Researcher: The target is acyl carrier protein from Shimia thalassica: MIDQDVFLKMVEKHSRAEKVSLDDVLFGEGLDIGSMRFTEMIMDIEEEYDLDIDVSTLNASIKTVGQLLSHLKTIGL

The starting nanobody, numbered sequentially along its chain, is: QVQLQESGGGLVQPGGSLRLSCAASGLTSPYNVVSWYRQAPGKERELVATTPNFDILRQYADSVKGRFTISRDNAKNTVSLQMNSLKPEDTAVYYCNLDALTRRGRETYWGQGTQVTVSS

Here is the predicted structure of the unmutated complex.
Amino acid sequence: MIDQDVFLKMVEKHSRAEKVSLDDVLFGEGLDIGSMRFTEMIMDIEEEYDLDIDVSTLNASIKTVGQLLSHLKTIGL
Amino acid sequence: QVQLQESGGGLVQPGGSLRLSCAASGLTSPYNVVSWYRQAPGKERELVATTPNFDILRQYADSVKGRFTISRDNAKNTVSLQMNSLKPEDTAVYYCNLDALTRRGRETYWGQGTQVTVSS
């Protein structure tokens, strides 16, 4: 099981925010994580937790940090 | 070695449409971002549209929003740019760009370009 604080720090690493919460919106006027940074973050998560992330399942229904975490937990995070 | 091949450029009247295609070969990582850039004579290359390898985060230059649509077909390893309501100001060489993320770092690739000319 992933430690939530560890996950939040990975999101903070790839954003401009010093502190991130589960309710933060990932893109646009939220954390404003761009295409490259988001791609780097997903690759880093896959490597850190030895996951096999099917990138085609990362779709527009994932808007917040918490929704991303919930999705990743369904695939073994 | 990743190779990019653009196609679909040509001459079109103002108000017309074109669909550009970028075929990628040699990809070894699903972690990549594909962009279209354009360069008009005497001007610097500018970003037009970008898409990661996800079903989210498509981004556009303000000058093309509502007129251009970037799309991606991962089964064919192609990225397309649908250009509608074309204006003379859209005349440029359009380049496909791919940034691949691997354990060795970030690798950047460019296609050779395809000419788009919007003229009466």

Modeller: Every structure and change in binding described here is predicted, not measured.

Researcher: Is it correct to say that the L57R+L101F variant outperforms the starting nanobody in binding the target?

Modeller: No, predicted performance is on par, so the starting design remains the parent sequence. In CDR2, R57 gives up leucine's contact with target F38 but gains a salt bridge to target D32 and a hydrogen bond to the backbone of I33. In CDR3, F101 covers the same target residues as leucine.

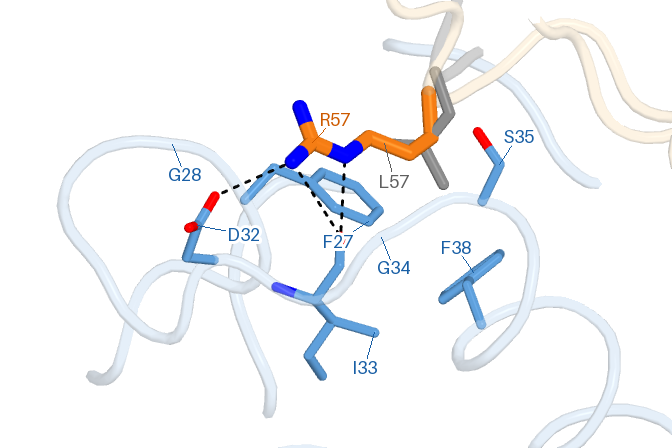
L57R, with the old side chain gray, the new one orange, and target residues including F27, D32, I33 and F38 blue. In every panel, a dashed line is a polar contact in that particular model; a bond that most other predictions lack is treated as absent in the text.

Researcher: Would D55S+I56E+R103P help or hurt the interaction?

Modeller: Hurt, according to the prediction, and it is dropped. The variant cannot be placed reliably on the target. In the parent sequence, D55 hydrogen-bonds to target L58 through the backbone, I56 rests against target F27 and F38, and R103 pairs with target E47. A charge beside those aromatic rings may be costly, but no substitution is isolated.

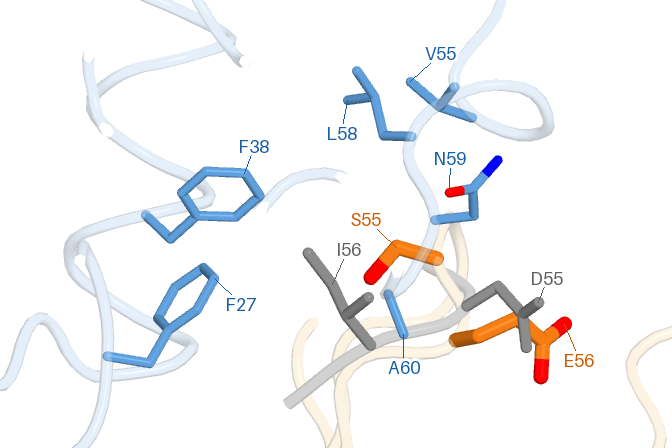
I56E and D55S near target F27, F38, L58 and N59.

Researcher: What is your best estimate: does P52A strengthen, weaken or preserve binding?

Modeller: Preserves it, by this estimate, and P52 stays. Proline sits against target S35, whereas alanine only grazes S35 and T39. Backbone hydrogen bonds from binder D55 and L57 also disappear, without evident cost.

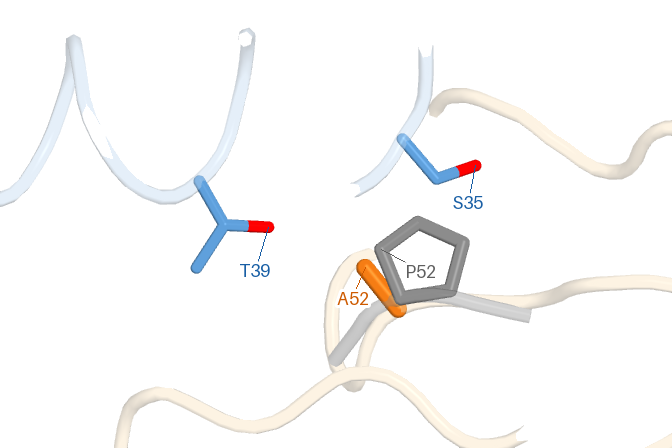
P52A beside target S35 and T39.

Researcher: What consequence does Y31R+L57Y have for binding?

Modeller: Essentially none is predicted, so the parent sequence stands. In CDR1, R31 loses tyrosine's packing against target I42 and V55 but forms salt bridges with E46 and D52 and a hydrogen bond to the I53 backbone. Y57 keeps only target F27 among leucine's partners. Gains and losses may cancel.

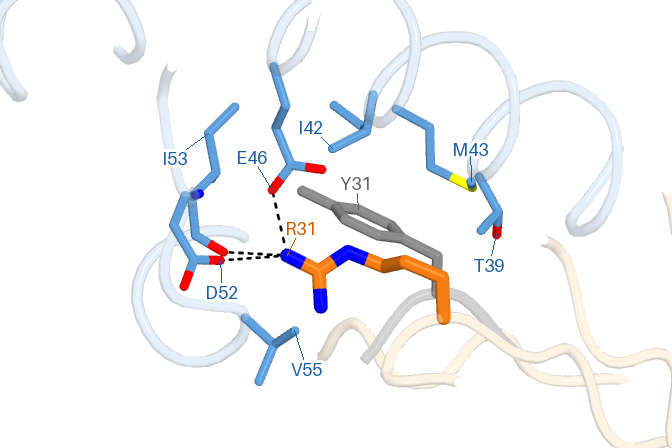
Y31R among target I42, M43, E46, D52 and I53.

Researcher: Does R103K outperform the parent sequence?

Modeller: No, it is modelled as on par and is not kept. Arginine's salt bridge to target E47 gives way to a glancing contact, suggesting that this pairing contributes little.

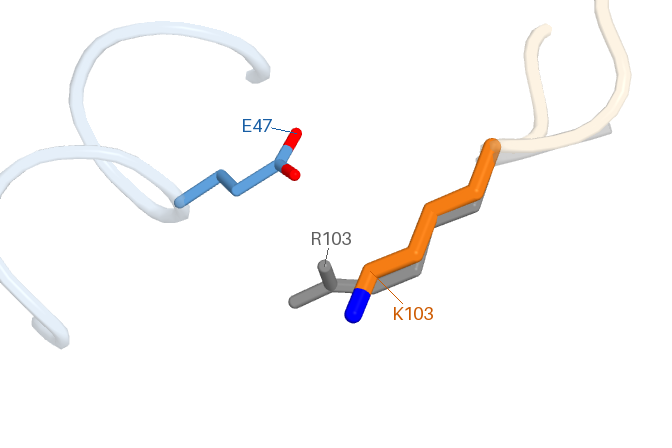
R103K beside target E47.

Researcher: Would T102S help or hurt?

Modeller: Neither, really, in the prediction, so T102 remains. Both side chains merely brush target M43, so threonine's extra methyl group seems to add little.

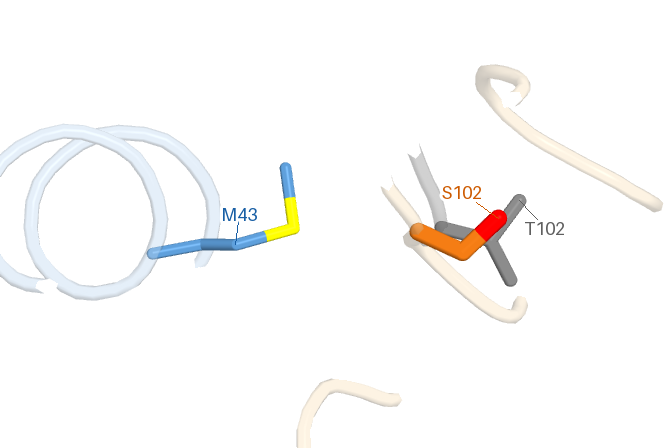
T102S beside target M43.

Researcher: Would you estimate that Y31T+F54H+T102L strengthens, weakens or preserves binding?

Modeller: Weakens, by this estimate, and it is set aside. No dependable bound arrangement emerges. In the parent sequence, Y31 lies along the target helix from T39 to E46, and F54 meets target F38, T39, I42, V55 and L58. Shrinking one and making the other more polar plausibly spoils that packing, though neither effect is separable from T102L.

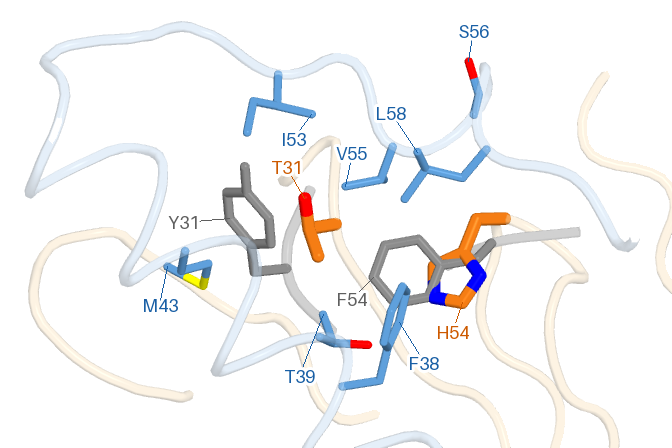
F54H and Y31T near target F38, T39, M43, V55 and L58.

Researcher: What does P30K do to binding?

Modeller: Predicted binding becomes stronger, and this variant becomes the parent sequence. Proline, in CDR1, hardly reaches target V55. Lysine forms salt bridges with target E46 and D52 and hydrogen-bonds to the I53 backbone. Binder R31 reaches the same acidic patch in the earlier step, but K30 does so without sacrificing Y31, which may explain the difference.

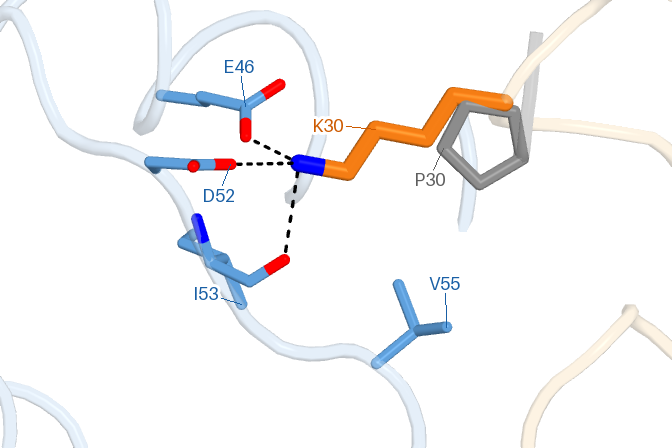
P30K with target E46, D52, I53 and V55.

Researcher: Is it correct that N32Y+R58I outperforms this new parent sequence?

Modeller: No, computed performance is about equal, and the pair is not adopted at this step. Neither original residue has a lasting contact with the target. Y32 only skims target T39, and I58 still finds no steady partner.

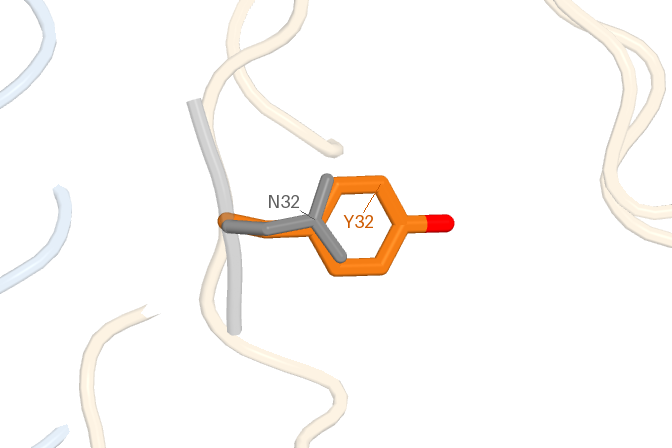
N32Y, with no target residue near enough to draw.

Researcher: Would F54W help or hurt the interaction?

Modeller: It is predicted to hurt, so F54 stays. Tryptophan meets the same target residues, F38, T39, V55 and L58, but neighbouring binder D55 loses its backbone hydrogen bonds to target L58 and A60. The larger ring may push the backbones apart.

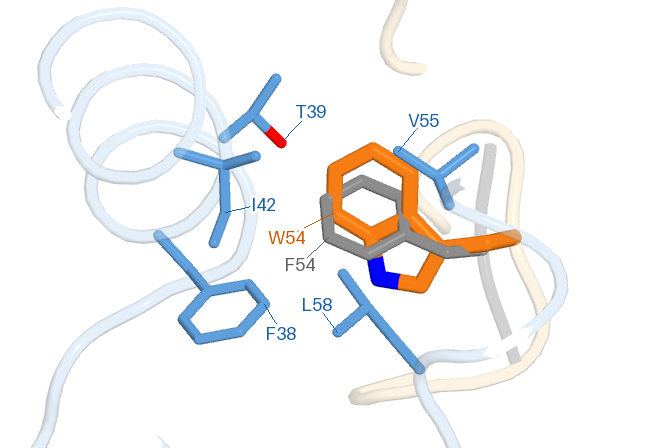
F54W among target F38, T39, V55 and L58.

Researcher: What is your estimate for L57A: does it strengthen, weaken or preserve binding?

Modeller: Strengthens, by this estimate, and it is carried forward. Leucine lies against target F27, G34 and S35. Alanine packs against F27 and F38 and adds a backbone-to-backbone hydrogen bond with S35. The smaller side chain probably lets CDR2 settle closer, although binder Q59 loses a hydrogen bond and R103 its salt bridge.

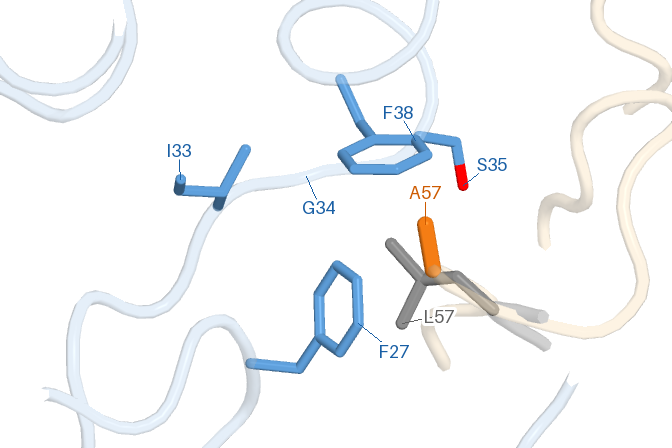
L57A beside target F27, G34, S35 and F38.

Researcher: What consequence does N32Y+R58I+T102S have?

Modeller: Binding is predicted to become stronger, and all three join the parent sequence. The contacts do not explain it: before and after, position 32 has no steady partner, while 58 and 102 only graze target S35 and M43, respectively. N32Y+R58I and T102S are each neutral in earlier steps, so the combination or the changed background may matter.

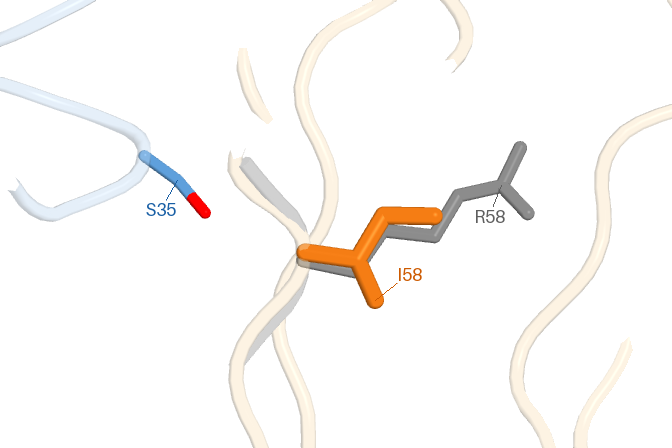
R58I near target S35.

Researcher: Does the D99E+L101V+S102P variant outperform the parent sequence?

Modeller: No, it underperforms in the prediction and is discarded. E99 still meets target M36, and P102 stays at the fringe of target M43. V101 keeps target M36 and M43 but loses T39 and E40. Valine's shorter reach is a plausible cause, though proline could also distort CDR3. Binder R103 regains its salt bridge without rescuing the variant.

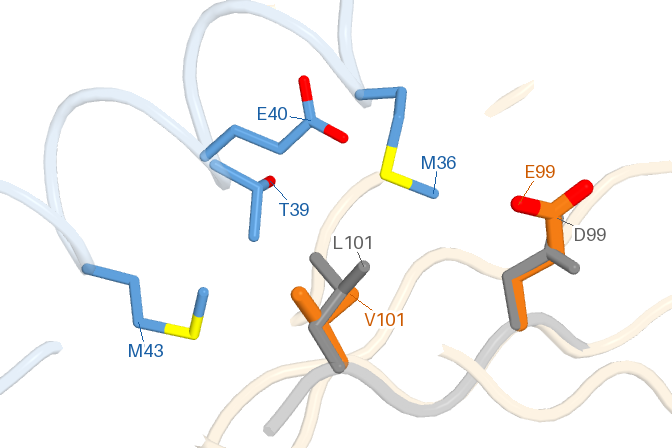
L101V and D99E with target M36, T39, E40 and M43.

Researcher: Would S102M+R106T help or hurt?

Modeller: Help, as modelled, and both substitutions are kept. M102, like serine, scarcely reaches target M43. T106 retains arginine's contact with target M36 but loses its salt bridge to E40. No new contact accounts for the gain, and neither substitution can take sole credit.

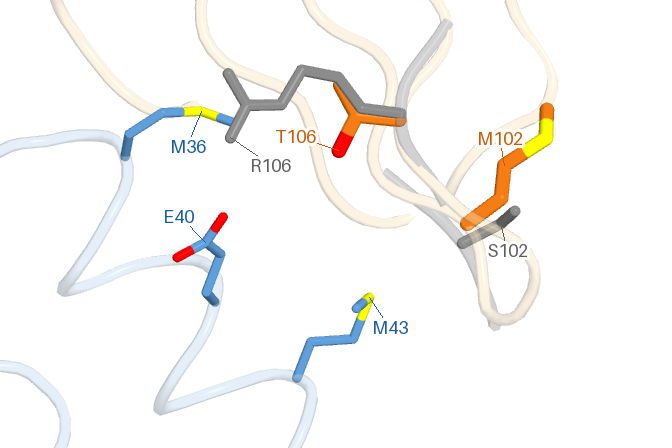
R106T and S102M near target M36, E40 and M43.

Researcher: Do you expect A57G+M102S to strengthen, weaken or preserve binding?

Modeller: Weaken, by this estimate, so the parent sequence holds. G57 keeps the backbone hydrogen bond to target S35 but loses alanine's packing against F27 and F38. That methyl group may matter, although position 102 also reverts, still only brushing target M43.

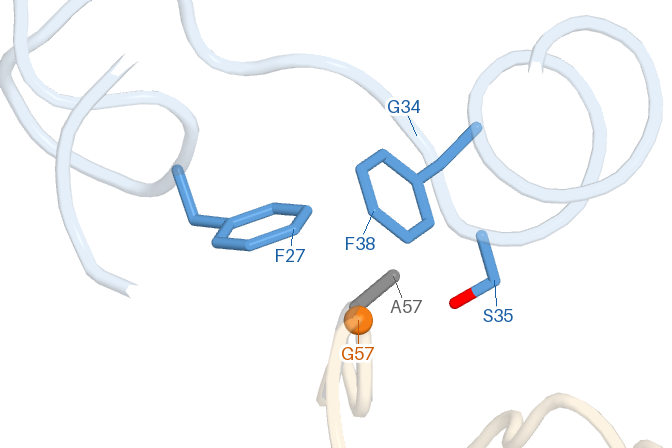
A57G beside target F27, G34, S35 and F38.

Researcher: What does R103K do to binding in this background?

Modeller: Predicted binding is essentially unchanged, and R103 stays. Arginine now rests against target E47 without a salt bridge, and lysine makes only marginal contact, again suggesting a minor interaction.

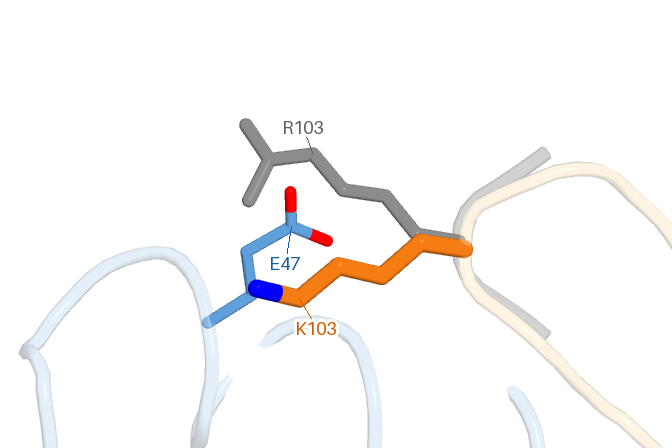
R103K next to target E47.

Researcher: Which design is best overall?

Modeller: The one carrying P30K+N32Y+L57A+R58I+T102M+R106T. It is predicted to bind far better than the starting nanobody, with a confidently modelled interface: QVQLQESGGGLVQPGGSLRLSCAASGLTSKYYVVSWYRQAPGKERELVATTPNFDIAIQYADSVKGRFTISRDNAKNTVSLQMNSLKPEDTAVYYCNLDALMRRGTETYWGQGTQVTVSS

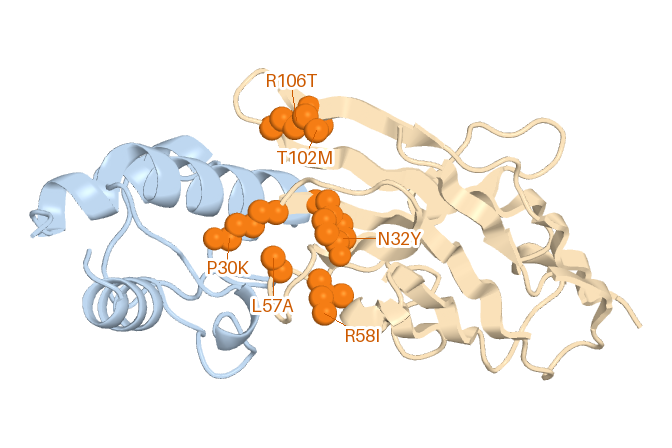
The final complex, with the target pale blue, the binder pale orange, and side chains that differ from the start as orange spheres.

Researcher: What does this target want from a binder?

Modeller: The predictions favor a largely hydrophobic interface with a positive charge at its edge. Binder Y31 supplies an aromatic ring along the target helix and a hydrogen bond to E46, while binder L101 spans target M36 to M43. In CDR2, aromatic F54 and aliphatic I56 together cover target F27, F38, V55 and L58, flanked by backbone hydrogen bonds from binder D55 and A57.

The clearest individual gains come from lysine at binder position 30, facing target E46 and D52, and a small alanine at 57. The substitutions at 32, 58, 102 and 106 are favored only as groups, for unclear reasons, and the CDR3 salt bridges appear dispensable.

The predictions argue against enlarging binder F54 to tryptophan. Less certainly, because these changes come in combinations, they also disfavor shrinking Y31 or L101, putting polar or charged side chains at 54 or 56, and trimming 57 all the way to glycine.